The target was tRNA (guanine-N(7)-)-methyltransferase from Gammaproteobacteria.

Target sequence: MHEDLPGPPRGTRDGDRELHPSSRRGIRSYVLRQGRMTPGQRRAIDELLEQYGIGGAQKLDFATLFPVNQPVTLEIGFGMGDSLLDMAIAFPARNFVGVEVHAPGVGHLLSRIEKADISNLKVIHGDVTGIIDRCPEGVFSQIQIFFPDPWHKKKHHKRRLINPGFLRRLLPLMREGGLLHVATDWEPYAESIVESFSGFPALSRCEAPWRPKTKYEGRGLRLGHRVSDLCYRKTMKALAMST

Starting binder: MRLSKRERFRRWLLEEAAEEVEELRELLRREREGGEFSVPDLRIALHYFKRYVKGFRKYFGPDDPEYRRLARAYRAFERRVKAAARREAEAAAR

Backbone model:
Amino acid sequence: MHEDLPGPPRGTRDGDRELHPSSRRGIRSYVLRQGRMTPGQRRAIDELLEQYGIGGAQKLDFATLFPVNQPVTLEIGFGMGDSLLDMAIAFPARNFVGVEVHAPGVGHLLSRIEKADISNLKVIHGDVTGIIDRCPEGVFSQIQIFFPDPWHKKKHHKRRLINPGFLRRLLPLMREGGLLHVATDWEPYAESIVESFSGFPALSRCEAPWRPKTKYEGRGLRLGHRVSDLCYRKTMKALAMST
Amino acid sequence: MRLSKRERFRRWLLEEAAEEVEELRELLRREREGGEFSVPDLRIALHYFKRYVKGFRKYFGPDDPEYRRLARAYRAFERRVKAAARREAEAAAR
């Protein structure tokens, strides 16, 4: 009888003991496929989005989306979703919603949610700007944006997700005392983000909460890439005092 | 030397489980010695270890000596992680 078992990851079997240039290229190709979905990722989108996805409802009612009504964390742009999945595993008393436009990332995460057998993580395939108006005010205890595209060239800075206009739309969705956590490894963008936050008296800089470290971060500090974790807490105290 | 598909999968599971055990040991050591650690990291490592132990039982059975060793280790780590989480919560409440 032929067993249908998962094999070792290709890079793990070939690359771990023979570190040479082709191994590094092969390892990177296992995840990205450079914008194409693997068959498993496509199947996950087609079959799992109904169970773990959030469709095009007019108003989002997070109290009914999850088996347990718990504080909700929104991650914007979760990429492949591995760190978001780890957070959902680590905090079973919290609910998580991830938003991502990249179909291979959505498919990857959906497949992993099923295998992890967790019920506190839901996925939106789409653009966060399309869902902001559908979210209740004060619904998120935490919003997180990890490693958004910095758009290195100045002519592309208008494409940056985090700017004052975007923050004005997010702020009403945060509950009192809620957190907005941003991580970036591009220092000029980190400076721009701090500048954007400075215009919001209801948002005060605070210590960033724990987040899963990427594989790159586990070794990345030795490679000279520093990560900025920027966190702000919503407090209406400043506004109340202004009168 | 030629390894069957089943033997390669068995080795892979044991290696993955060992990596999680090493992570659990290191994190619990840091907690004991006052170093930087996190309860979330302990929970993640414990979760993946559990998955590999359950997978091992599924494919190689409850009577396999390696399964019995892994299952015993999992129960021990589960208790240790719960204890570490309790201590951290108590320290944070002070």

All structures and outcomes here were computed, and none was tested experimentally.

## Mutant 1

When the binder carried serine 38 to threonine and tyrosine 59 to leucine, its predicted affinity fell sharply. Loop residue Ser38 had hydrogen-bonded to the target's Trp210, while Tyr59, in the binder's second helix, only grazed the target's Leu5. The mutant had no reliable docked position, and neither substitution could be singled out.

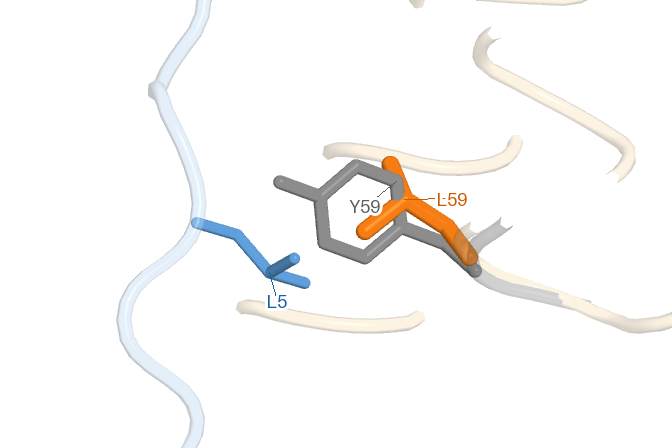
Tyrosine 59 to leucine near Leu5, overlaid on the parent pose, with the old side chain gray, the new one orange and the target blue. Only one of the repeated predictions is pictured each time, with dashes for its possible hydrogen bonds; the text follows the consensus of the predictions, so the two can differ.

## Mutant 2

For phenylalanine 9 to tryptophan, isoleucine 44 to tryptophan, histidine 47 to phenylalanine and tyrosine 59 to phenylalanine, the takeaway was much poorer predicted binding. In the first helix, Phe9 had lain against the target's Pro6. In the second, Ile44 had rested on the target's Asp86, Ala90 and Trp210, and His47 on its Ile89. No dependable pose remained, perhaps because larger rings crowded the interface.

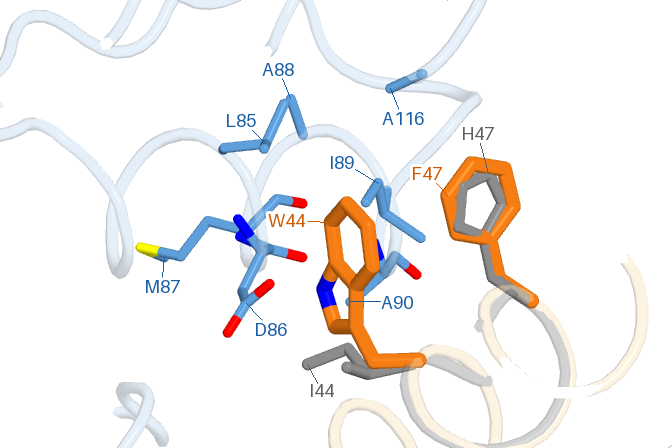
Isoleucine 44 to tryptophan and histidine 47 to phenylalanine, overlaid on the parent pose near Asp86, Ile89 and Ala90.

## Mutant 3

The mutant with arginine 8 to asparagine, arginine 43 to valine, isoleucine 44 to tyrosine and arginine 51 to tyrosine badly underperformed the parent sequence in predicted binding. Arg8 and Arg51 had made little or no contact, but Arg43 had hydrogen-bonded to the backbone of the target's Ala90. Valine's side chain cannot do that, and position 44 again held a bulky ring. Either might explain the uncertain docking.

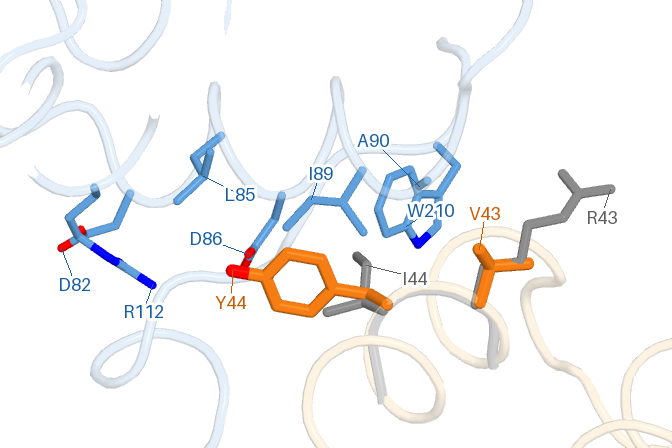
Isoleucine 44 to tyrosine and arginine 43 to valine, overlaid on the parent pose near Asp86, Ala90 and Trp210.

## Mutant 4

With arginine 6 to glutamine, arginine 8 to glutamate, proline 40 to lysine and aspartate 41 to glycine, predicted affinity dropped steeply. Early in the second helix, Pro40 had sat against the target's Phe91 and Trp210, and Asp41 had hydrogen-bonded to Trp210. Disturbing both partners of this aromatic patch plausibly left the binder without a clear pose.

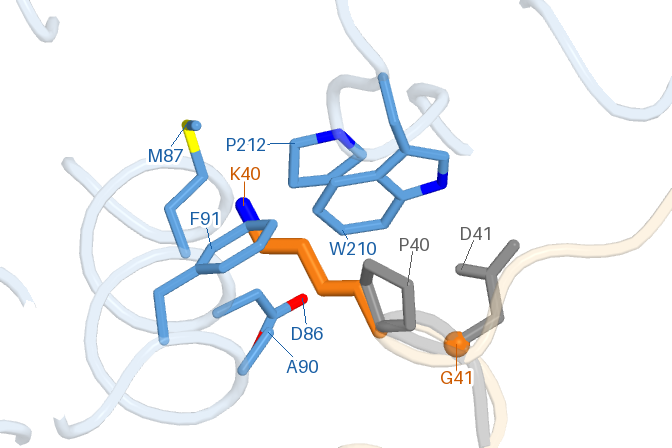
Proline 40 to lysine and aspartate 41 to glycine, overlaid on the parent pose near Phe91 and Trp210.

## Mutant 5

The upshot of arginine 6 to glutamate and glutamate 15 to threonine was that predicted binding held steady. Arg6 had only brushed the target's Glu3 and Leu5, and Glu15 had no lasting partner. The pose moved and neither new residue engaged the target, suggesting that these first-helix positions contributed little. The parent sequence was kept.

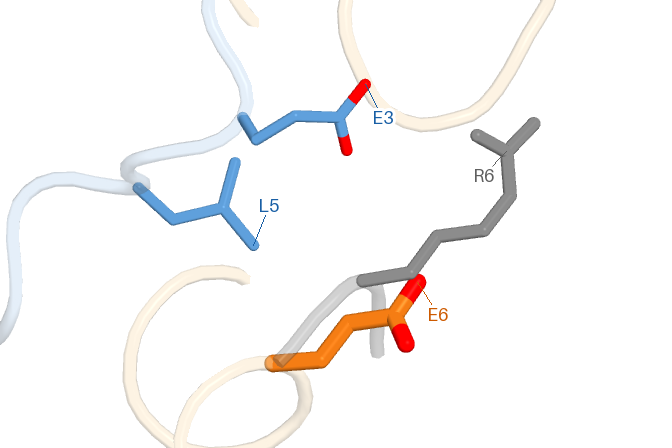
Arginine 6 to glutamate near the target's Glu3 and Leu5.

## Mutant 6

Combining lysine 5 to glutamate, arginine 8 to proline, arginine 43 to asparagine and tyrosine 48 to arginine left predicted binding far behind the parent sequence. Tyr48, in the second helix, had hydrogen-bonded to the target's Asp86 and Arg112 while lying on Ile89. Arginine there might repel Arg112, proline could distort the first helix, and asparagine has less reach than Arg43. No convincing complex emerged.

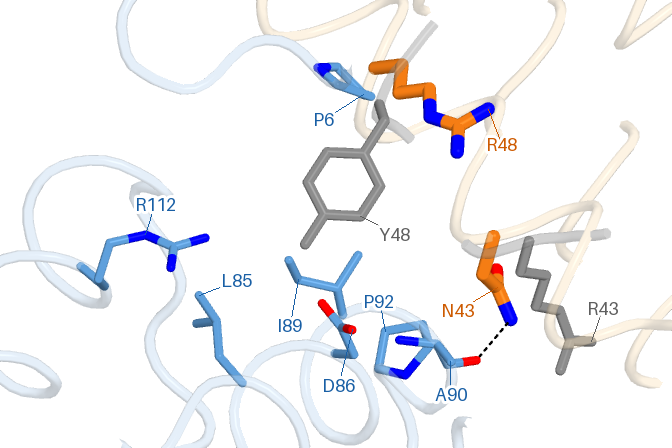
Arginine 43 to asparagine and tyrosine 48 to arginine near Asp86, Ile89, Ala90 and Arg112.

## Mutant 7

Given only arginine 43 to glutamate, the binder lost much of its predicted affinity. Arg43 had both leaned on the target's Ala90 and hydrogen-bonded to its backbone, and this change alone made the docking unreliable. The site probably needs a long hydrogen-bond donor, which glutamate, valine and asparagine all fail to supply.

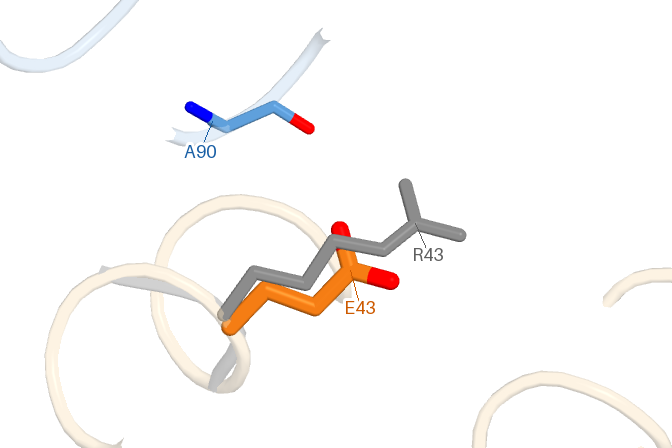
Arginine 43 to glutamate, overlaid on the parent pose beside Ala90.

## Mutant 8

For lysine 5 to alanine, arginine 6 to asparagine, tryptophan 12 to valine and tyrosine 59 to methionine, the result was a large decline in predicted binding. The original residues had at most skimmed the target's Glu3 and Leu5, so the contacts did not explain why the mutant lacked a trustworthy pose.

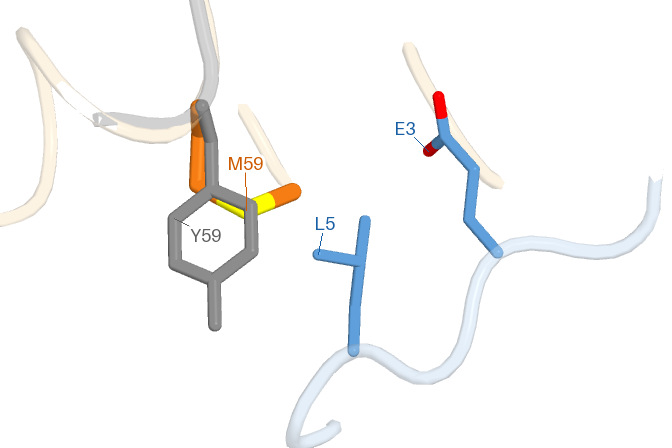
Tyrosine 59 to methionine, overlaid on the parent pose near Glu3 and Leu5.

## Mutant 9

The mutant with proline 40 to leucine and tyrosine 48 to phenylalanine fell well short of the parent sequence in modelled binding. Phenylalanine lacked the hydroxyl that suited the target's Asp86 and Arg112, and leucine changed the shape presented to its Phe91 and Trp210. Either could have caused the failure to dock reliably.

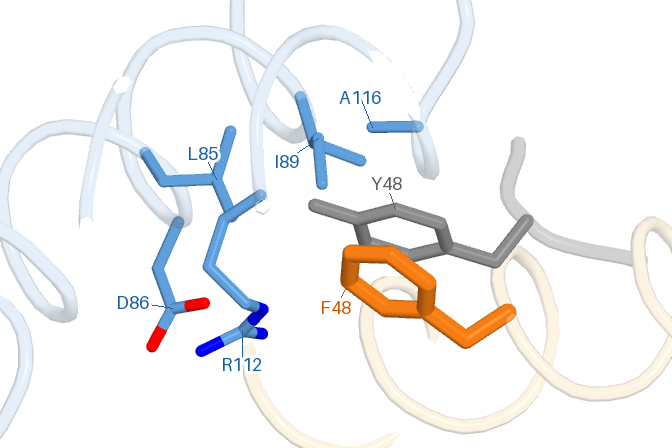
Tyrosine 48 to phenylalanine near Asp86, Ile89 and Arg112.

## Mutant 10

Once the binder carried arginine 8 to alanine and histidine 47 to asparagine, its expected affinity plunged. Arg8 had no stable partner, whereas His47 had covered the target's Ile89. Asparagine offers less surface to that hydrophobic side chain, which may explain the unresolved pose, although an indirect role for Arg8 remained possible.

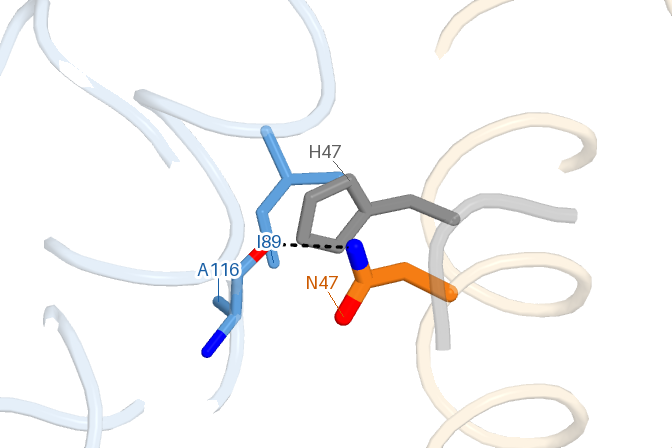
Histidine 47 to asparagine near Ile89 and Ala116.

## Mutant 11

The verdict on aspartate 41 to serine, histidine 47 to methionine, tyrosine 48 to glutamate and tyrosine 59 to methionine was far weaker predicted binding. Both rings over the target's Ile89 were gone, as was the carboxylate beside its Trp210, and Glu48 may have repelled its Asp86. The binder could not be placed with confidence.

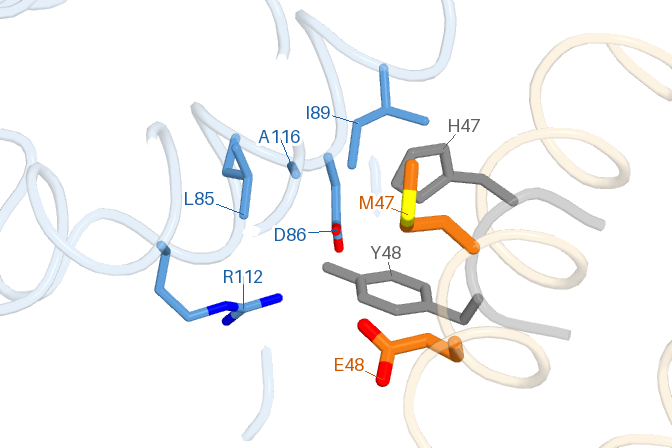
Tyrosine 48 to glutamate and histidine 47 to methionine near Asp86, Ile89 and Arg112.

## Mutant 12

The glycine 55 to aspartate mutant outperformed the parent sequence in predicted binding. Gly55, in the second helix, had made no persistent contact. In a shifted pose, Asp55 formed a salt bridge with the target's Lys115 and a hydrogen bond to its Ser22, so matching that positive charge probably accounted for the gain. This became the parent sequence.

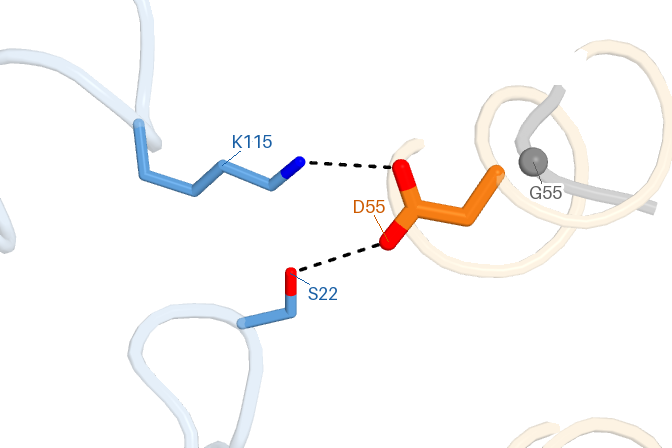
Glycine 55 to aspartate with the target's Ser22 and Lys115.

## Mutant 13

With arginine 6 to methionine, serine 38 to tyrosine, arginine 51 to glutamine and aspartate 55 to glutamate, predicted affinity fell a long way. The pose moved, and Glu55 held neither the target's Lys115 nor its Ser22, hinting that length mattered as well as charge. Gln51 lost Arg51's hydrogen bond to the Lys115 backbone. Tyr38 lay against Trp210 without serine's hydrogen bond, while Met6 preserved the contact with Leu5.

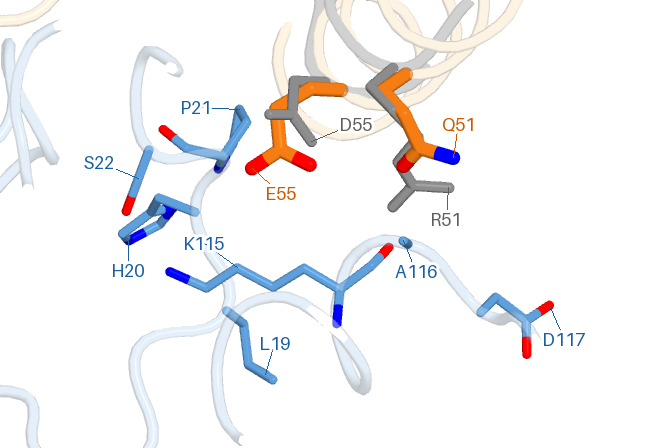
Aspartate 55 to glutamate and arginine 51 to glutamine near Ser22, Lys115 and Ala116.

## Mutant 14

The takeaway for phenylalanine 9 to tyrosine, serine 38 to glutamate, isoleucine 44 to valine and arginine 51 to glutamine was improved predicted binding. Tyr9 stayed on the target's Pro6, and Glu38 rested on Trp210 without hydrogen-bonding. The smaller Val44 kept Asp86 and Ala90 but gave up Trp210. Gln51 only brushed Ser22 and Lys115, but removed a positive charge from beside that lysine, which may have helped. The binder's Lys5 also reached the target's Leu5, while its Trp12 left Pro9. All four substitutions were carried forward, with none isolated.

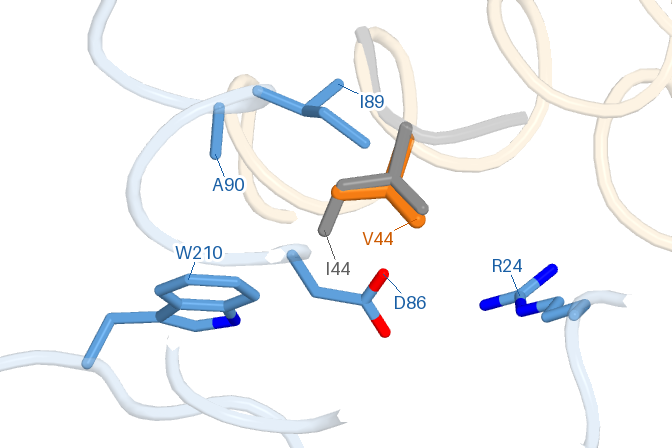
Isoleucine 44 to valine near Asp86, Ala90 and Trp210.

## Mutant 15

The mutant with glutamate 36 to proline and aspartate 41 to glutamate surpassed the parent sequence in modelled binding. Loop position 36 stayed clear of the target, though proline may have stiffened the loop. Glu41 retained aspartate's hydrogen bond and packing with the target's Trp210. The binder's Trp12 regained Pro9 and its Arg43 reached Pro92, while Glu38 left Trp210 and Tyr48 lost a contact with Ser23. Both substitutions were kept, though the credit could not be divided.

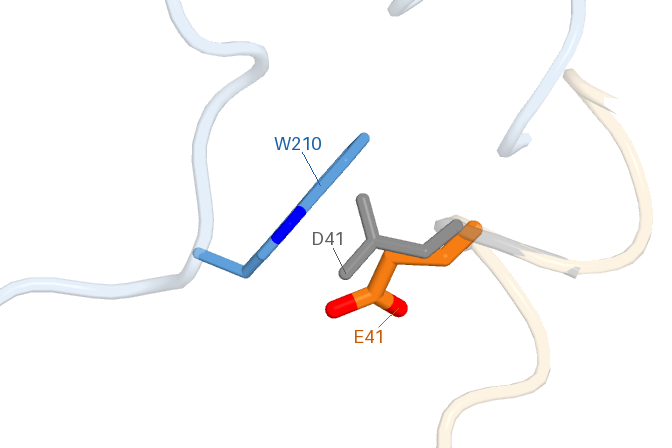
Aspartate 41 to glutamate beside the target's Trp210.

## Mutant 16

When the binder carried alanine 18 to glycine and arginine 30 to leucine, its predicted affinity fell. Neither first-helix position engaged the target before or after. The binder's Arg43 lost the target's Pro92 and Glu38 returned to Trp210, which hardly explained the decline. Glycine may have loosened the helix. The parent sequence stayed.

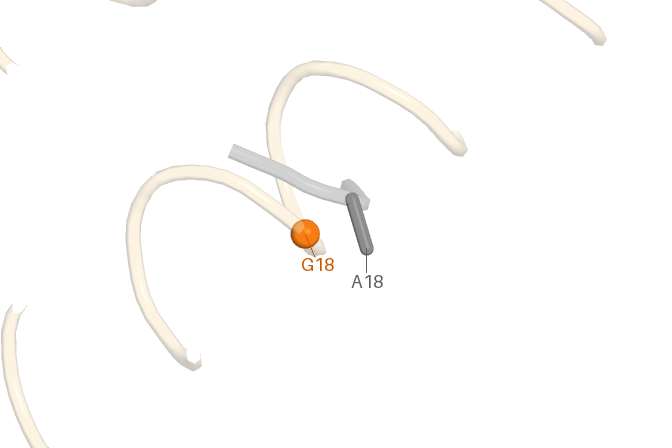
Alanine 18 to glycine, with no target residue close enough to draw.

## Mutant 17

For tyrosine 9 to phenylalanine, glutamate 41 to aspartate, valine 44 to isoleucine and glutamine 51 to arginine, the outcome was much worse predicted binding. These reversions kept the main contacts and even added some, with Phe9 touching the target's His20 and Ile44 its Trp210. Arg51 hydrogen-bonded to the Lys115 backbone, as Gln51 had come to do in the parent sequence. However, both it and the binder's Lys58 now put positive charge near that lysine, and Arg43 lost Pro92. Repulsion was a plausible, unproven cause.

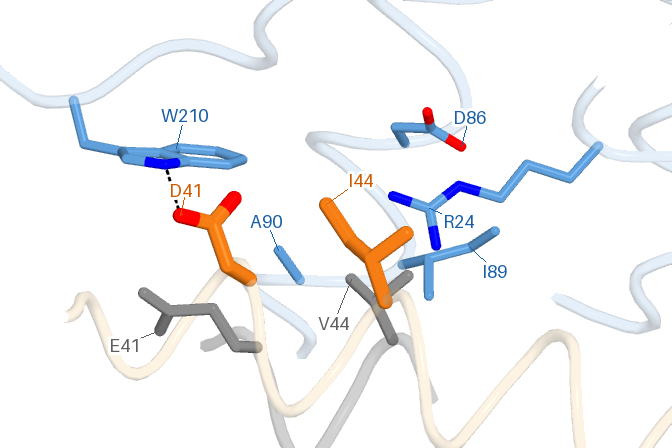
Valine 44 to isoleucine and glutamate 41 to aspartate near Asp86, Ala90 and Trp210.

## What the target wants

The best design was mutant 15, which carried Tyr9, Pro36, Glu38, Glu41, Val44, Gln51 and Asp55 and was predicted to bind far better than the starting binder.

Final binder: MRLSKRERYRRWLLEEAAEEVEELRELLRREREGGPFEVPELRVALHYFKQYVKDFRKYFGPDDPEYRRLARAYRAFERRVKAAARREAEAAAR

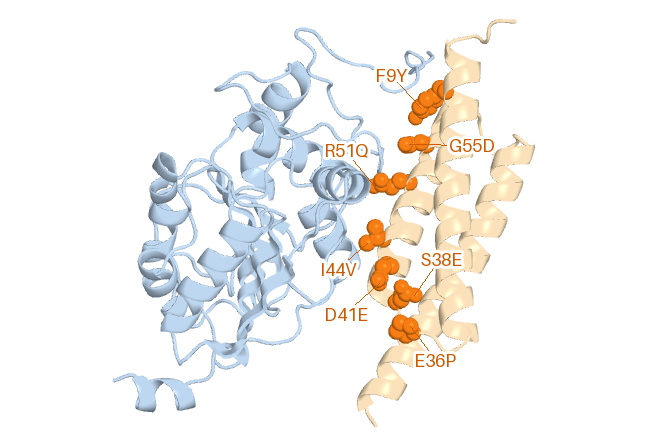
The final complex, with the target pale blue, the binder pale orange and the side chains that differ from the start as orange spheres.

The predictions favored an interface carried by the binder's second helix. The clearest evidence, from single substitutions, supported a long hydrogen-bond donor, Arg43, at the target's Ala90 backbone and a short acid, Asp55, facing its Lys115.

Combined substitutions suggested the rest. Pro40 and an acid at 41 suited the target's Phe91 and Trp210, and a compact hydrophobic residue at 44 fitted against Asp86 and Ala90. His47 and Tyr48 covered Ile89, with the tyrosine also hydrogen-bonding to Asp86 and Arg112. Neutral Gln51 could reach the Lys115 backbone without adding charge. At the edge, the binder's Arg6, Tyr9, Trp12 and Tyr59 lay along the target's N-terminal loop at Leu5, Pro6 and Pro9.

The predictions argued most directly against glutamate at 43. More tentatively, they disfavored bulky aromatics at 44, replacing Pro40, His47, Tyr48 or Tyr59, lengthening Asp55, and placing positive charge beside the target's Lys115.